# A nanobody against translation initiation factor 1A, side chain by side chain

The starting design was a 121-residue nanobody that sat with its CDR2 loop across strand, loop and helix residues of translation initiation factor 1A from Thermoproteaceae. Every structure here, and every gain, loss or tie, was computed rather than measured.

Target sequence: MARLRIINFYRSAYCSAMSEFRLPGEGEILGKVIEMLGDGRFKVICADGQIRVARLPGRLRRRLWLKAGDYVIVALWDFDREKGDIVHKYEKRDVEELKRRGFAEAIEALDSYA

Starting nanobody: QVQLVESGGGLVQAGGSLRLSCAASGFTFKQIARTWYRQAPGKEREWVAAIFIKNGSTHYADSVKGRFTISRDNAKNTVYLQMNSLKPEDTAVYYCNVIAVDEGKSVYQYWGQGTQVTVSA

The predicted pose of the binder on its target:
Amino acid sequence: MARLRIINFYRSAYCSAMSEFRLPGEGEILGKVIEMLGDGRFKVICADGQIRVARLPGRLRRRLWLKAGDYVIVALWDFDREKGDIVHKYEKRDVEELKRRGFAEAIEALDSYA
Amino acid sequence: QVQLVESGGGLVQAGGSLRLSCAASGFTFKQIARTWYRQAPGKEREWVAAIFIKNGSTHYADSVKGRFTISRDNAKNTVYLQMNSLKPEDTAVYYCNVIAVDEGKSVYQYWGQGTQVTVSA
């Protein structure tokens, strides 16, 4: 709804009314961190069955601490879809809402087989 | 150790079909997914299809959707790629891969040796 001026505006680019629950959008995919590679790079198993190397951009490195098992959104690179940027981390409490928002099968697929 | 062996490749005319098999032997850690990749001469490896072990869901690259089907036979620890309506651009070495996790949570990928698929016009 609201954005940059007063209402969408005070959020410095966001609607003033409320935060939306973050979902993967166009060019983005849900994944699960499986390994830390160092230098802000992570190996991620994504909901389409590919393992990708994803990086945590500098603007997020000081705010996000990722570990194996974390669910993330990967924004895929346009010219190399085997790579991407991590743009969001879900907290444990977010997983149930993510399932309700249509990602239950993706979450189930990304779990280890027992 | 785990070994993956692909078979079923060969020469086929455009419009034809082939069925690739990927048999695993040895003991297996927990598997997340079994996948097929391909690599044409002079090109980078390309993901083709995947099947997730836990729920059996399947996923395909856009270039093969509707023509290829990945499936598995758990009793034989074998994954298949049924390739229909083959085109010359499907010519490649096809590799199978398993994504597995050990008890220490390290992720391993195991690759087969590849099987050649050649589709002539």

Numbering runs sequentially along each chain, with no antibody scheme. At the center, the binder's F52 lay against target I45, A47, G49, A109 and L110. Binder W47, A50 and H59 lined the target's D48 to Q50 stretch, while binder K54 and N55 met the helix at target E108. In CDR3, I99 and V107 covered the target's I34, I45 and I51, and CDR1's K30 reached target S112 and Y113.

## The hydrophobic center and its rim

I99->F was predicted to diminish binding. The binder's isoleucine had rested on target I45 and I51. A rigid ring may have suited that spot poorly, but the mutant could not be placed reliably.

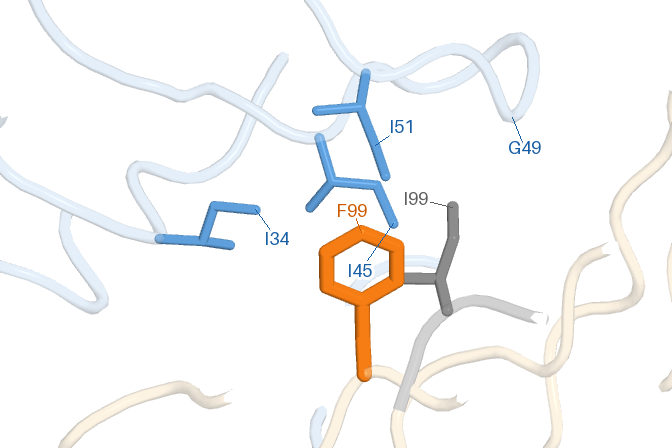
I99->F near target I45 and I51, with the old side chain gray, the new one orange and target residues blue. The close-ups each come from a single predicted structure, whose polar contacts are dashed; the discussion ignores those that don't recur across predictions.

With H59->F, the nanobody was less likely to bind, by the model. Histidine had leaned on target D48, and phenylalanine offers an acidic neighbor no polar group. The mutant's uncertain pose left that explanation tentative.

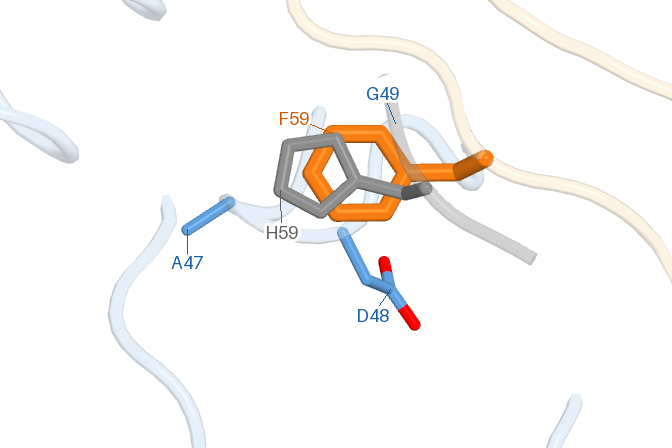
H59->F beside target A47, D48 and G49.

Pairing F52->H with S57->A lowered predicted binding. Binder F52 had occupied a largely nonpolar patch, whereas S57 only grazed target A109. A smaller, more polar ring was a plausible cause, though no dependable structure emerged.

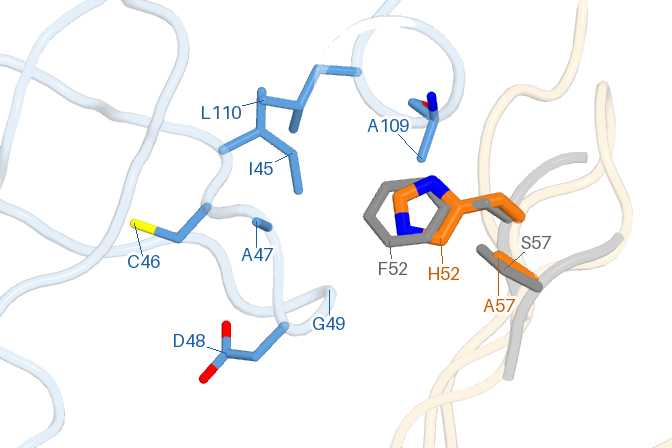
F52->H and S57->A, laid onto the earlier pose, near target I45, G49, A109 and L110.

F52->L with V101->F was also expected to diminish binding. Leucine kept the center oily but gave up the broad ring, while phenylalanine added bulk where valine had just brushed target S112. The new contacts were unresolved, and the starting sequence remained the working design.

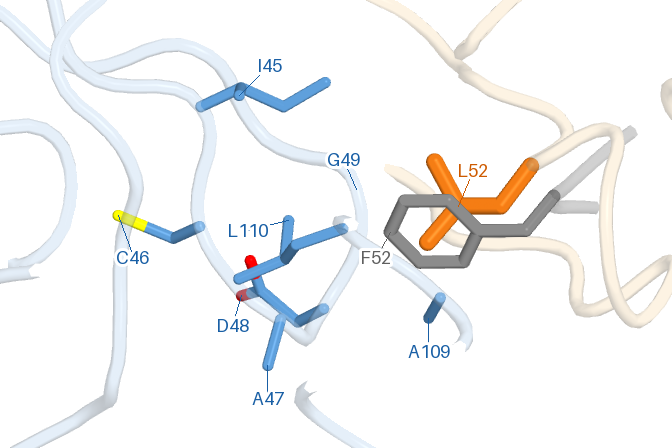
F52->L among target I45, A47, G49, A109 and L110.

## CDR3 and the target's strands

K105->R together with Q109->Y was predicted to boost binding. Binder Q109 had skimmed target I51, whereas tyrosine lay against target I34 and K43, both of which offer hydrocarbon surface to a ring. Binder K105 had lacked a stable partner, and arginine only just reached target A68. The contacts pointed toward tyrosine without isolating it, and both substitutions entered the working design.

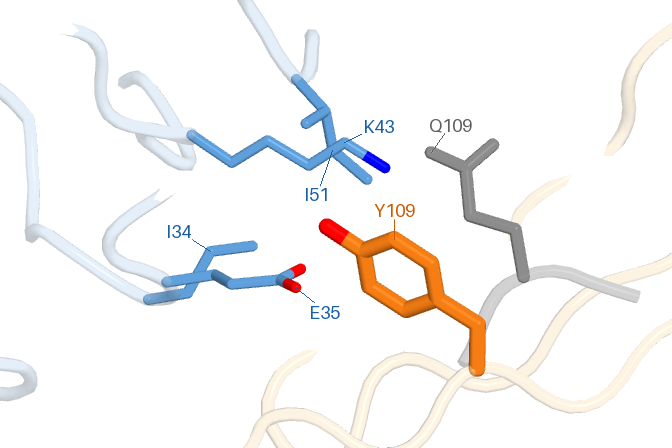
Q109->Y near target I34, K43 and I51.

## CDR2 and its neighboring loops

On this background, F52->W made binding far less likely, by the model. Phenylalanine had fitted against target I45, G49, A109 and L110. Tryptophan yielded no trustworthy pose, so contacts could not explain the drop.

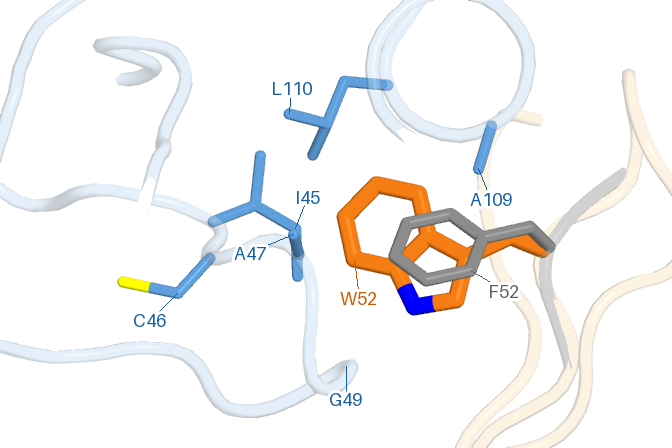
F52->W, laid onto the earlier pose, near target I45, G49, A109 and L110.

The combination of S57->V, V107->I and Y109->H sharply diminished predicted binding. It removed a hydroxyl near target A109 and altered two binder side chains resting on target I34. With the mutant's placement unclear, none could be singled out.

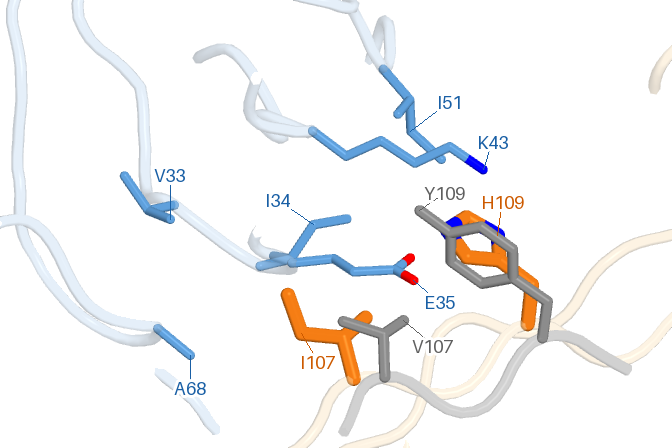
V107->I and Y109->H, overlaid on the earlier pose, near target I34, K43 and I51.

A mutant carrying I32->L and F52->W was much less likely to bind, by the model. Binder I32 had contacted target S112, and neither new side chain could be located with confidence. Leucine evidently did not rescue tryptophan in this setting.

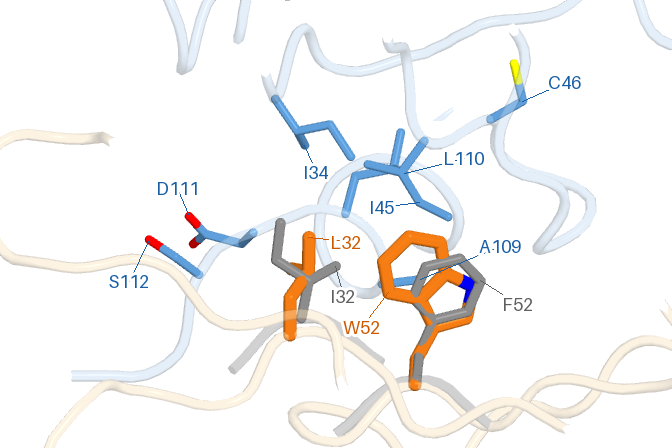
I32->L and F52->W, laid onto the earlier pose, near target I45, L110 and S112.

I53->V, H59->Y and V101->M together were predicted to diminish binding greatly. Binder I53 had met target Y113 and binder H59 had met target D48, while V101 had no lasting partner. Disturbing either contact could have mattered, but the modelled pose was too doubtful to tell.

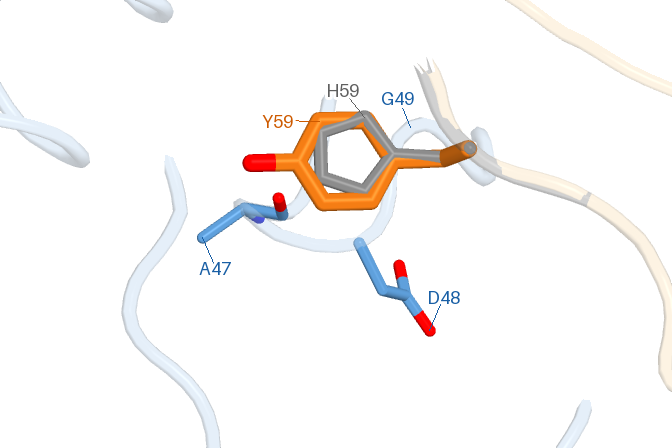
H59->Y, overlaid on the earlier pose, beside target A47, D48 and G49.

With F52->N, I99->W and V101->Y, computed binding fell steeply. A small amide replaced the central ring, and a bulky indole replaced the isoleucine on target I45 and I51. Both might have spoiled the nonpolar fit, although no reliable arrangement was found.

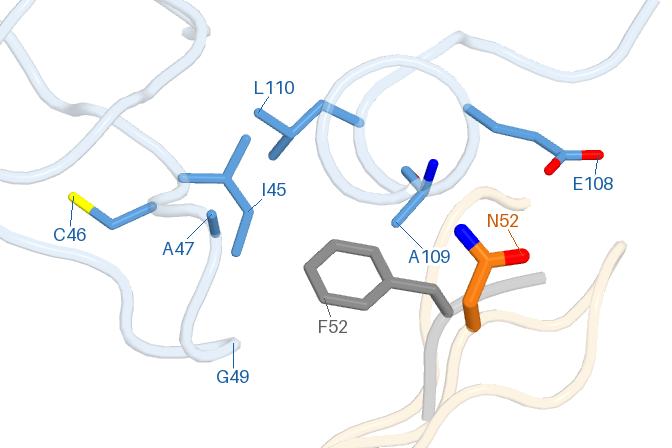
F52->N, laid onto the earlier pose, near target I45, A109 and L110.

K30->R, F52->W and Y109->Q were predicted to boost binding greatly, and all were carried forward. The nanobody shifted. Its W52 kept phenylalanine's partners and added target A47, hydrogen bonding to that backbone as phenylalanine's ring cannot. Binder R30 traded lysine's contacts along target S112 to A114 for a hydrogen bond to the S112 backbone. The restored Q109 settled on target I51, leaving I34 and K43.

Elsewhere, binder H59 gained a bond to the target's A47 backbone, binder W47 switched its hydrogen bond from target G49 to E82, and binder K54 lost a salt bridge to target D111. Since tryptophan alone had fared badly, it apparently needed R30, Q109 or both, perhaps to permit the new pose.

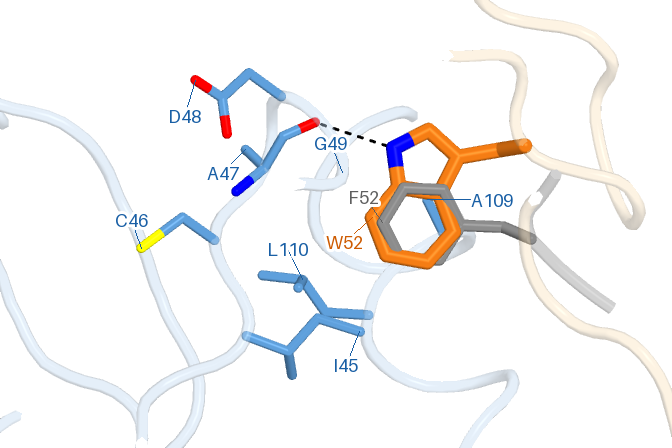
F52->W among target I45, A47, G49, A109 and L110.

A33->V on its own made binding far more likely, by the model, and joined the working design. The binder's alanine had made no consistent contact, but valine reached target G49. Glycine leaves its backbone exposed, so the extra methyl groups probably filled a gap. Binder W52 and N55 gained contact with target S112 and A109, respectively, and binder S57 hydrogen bonded to target E105. In exchange, binder W47 lost its bond to target E82, and binder I99 left target I45.

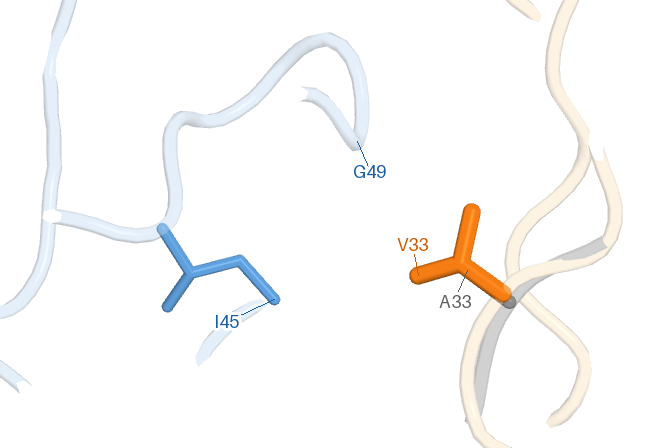
A33->V beside target I45 and G49.

## The target's helix and tail

V107->I left predicted binding essentially unchanged, so valine stayed. Either side chain lay against target I34 and Y113, and the added carbon found no new partner.

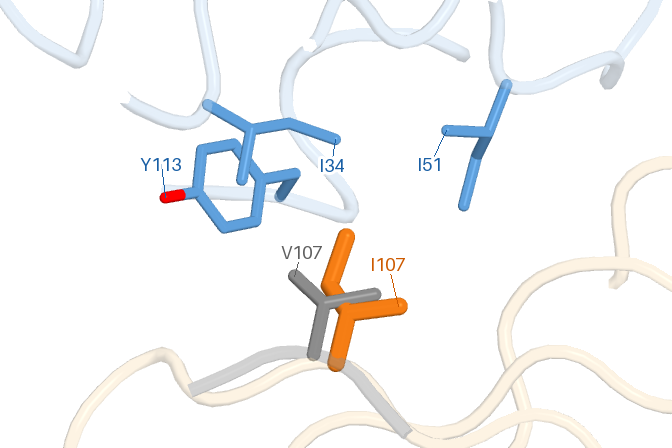
V107->I near target I34, I51 and Y113.

R30->G, R105->N and V107->Y were expected to diminish binding. Glycine gave up the bond to target S112. Binder R105 had by now settled against target Y113 and A114, bonding to the latter's backbone, but the shorter asparagine kept only Y113. Tyrosine held target I34 and swapped Y113 for I45. Hydrogen bonds to target E105 and E108 also vanished, suggesting a cost from lost polar anchors.

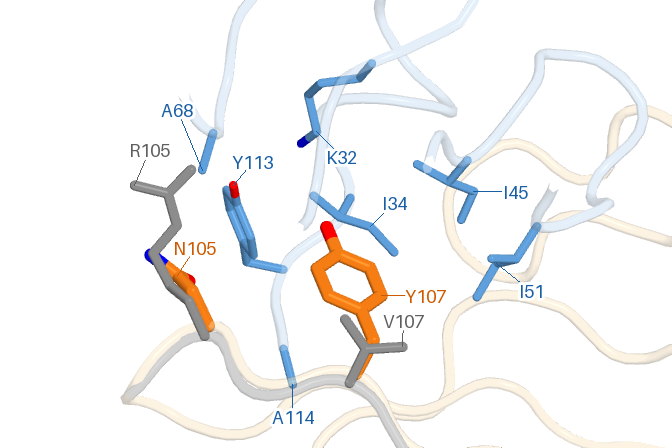
V107->Y and R105->N near target I34, I45, Y113 and A114.

The mutant with I32->L, K54->Y and I99->V was far less likely to bind, by the model. Leucine moved from target S112 to Y113, tyrosine pressed on target E108 and S112 where lysine had hovered, and valine retained target I51. Those changes looked mild, so the cost may have come from binder W52, N55 and S57 losing contacts along the target's helix.

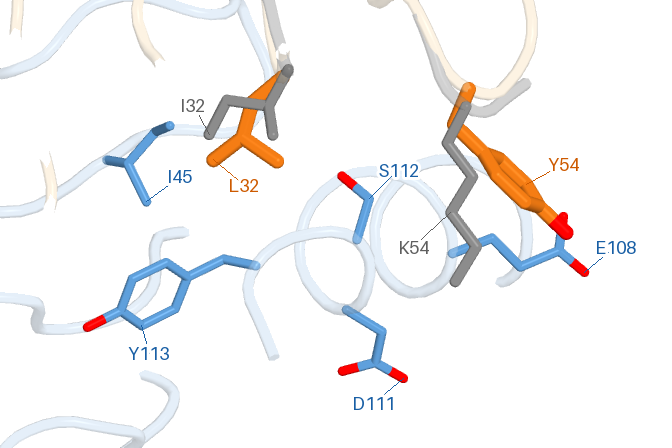
I32->L and K54->Y near target E108, S112 and Y113.

Combining W52->L, K54->Y and I99->L strongly diminished predicted binding. The pose moved, and binder L52 merely skimmed the central patch, without the bond to target A47. Binder L99 still met target I51, and Y54 gained helix contacts, including a bond to the target's A109 backbone. These apparently could not compensate for a loosened center.

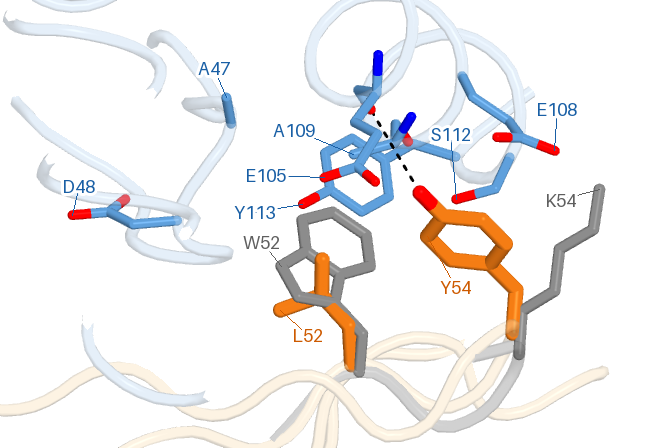
W52->L and K54->Y near target A47, E108 and A109, with the old binder laid onto the new pose.

R30->K, W52->F and S106->D made binding much less likely, by the model. Lysine preserved the bond to target S112, and binder position 106 had no regular partner before or after. Phenylalanine lost target I45, S112 and the A47 hydrogen bond, making it the likeliest cause, though it was not tested alone. Bonds to target E105 and E108 disappeared too.

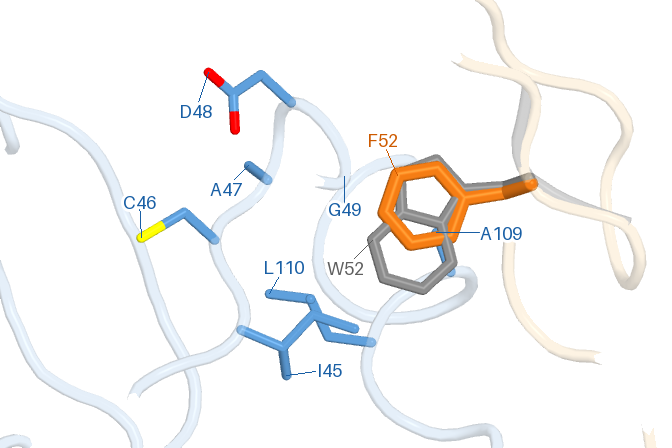
W52->F among target I45, A47, D48, G49, A109 and L110.

## The whole interface

The best design carried K30->R, A33->V, F52->W and K105->R. It had a confidently modelled interface and was predicted to bind far better than the start.

Final nanobody: QVQLVESGGGLVQAGGSLRLSCAASGFTFRQIVRTWYRQAPGKEREWVAAIWIKNGSTHYADSVKGRFTISRDNAKNTVYLQMNSLKPEDTAVYYCNVIAVDEGRSVYQYWGQGTQVTVSA

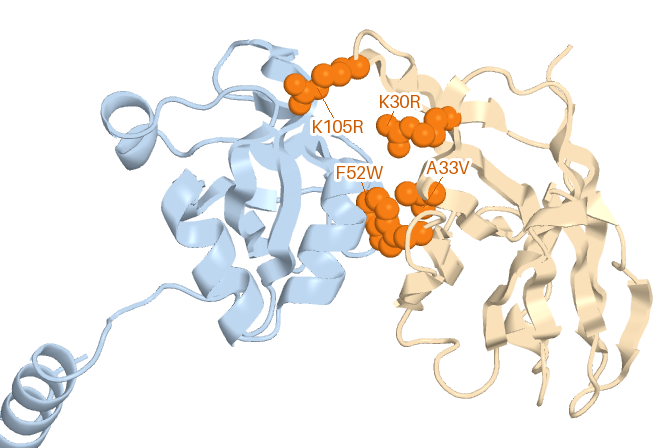
The final complex, with the target pale blue, the binder pale orange and side chains that differ from the start as orange spheres.

The predictions favored a well-filled center. At binder position 52, that meant tryptophan, covering the patch around target I45 and L110 while bonding to the A47 backbone, though it succeeded only alongside binder R30 and Q109. At binder position 33, a compact hydrophobic valine against target G49 gave the clearest gain from a single substitution.

Around that center, the favored binder kept aliphatic I99 and V107 on the target's strand isoleucines, and H59 beside target D48. Its polar N55 and S57 bonded to the helix glutamates, while R30 and R105 held backbone at the target's tail. The predictions argued against phenylalanine at binder position 59 or 99, and against combinations that shrank residue 52, paired W52 with K30 and Y109, or sacrificed hydrogen bonds to the target's helix.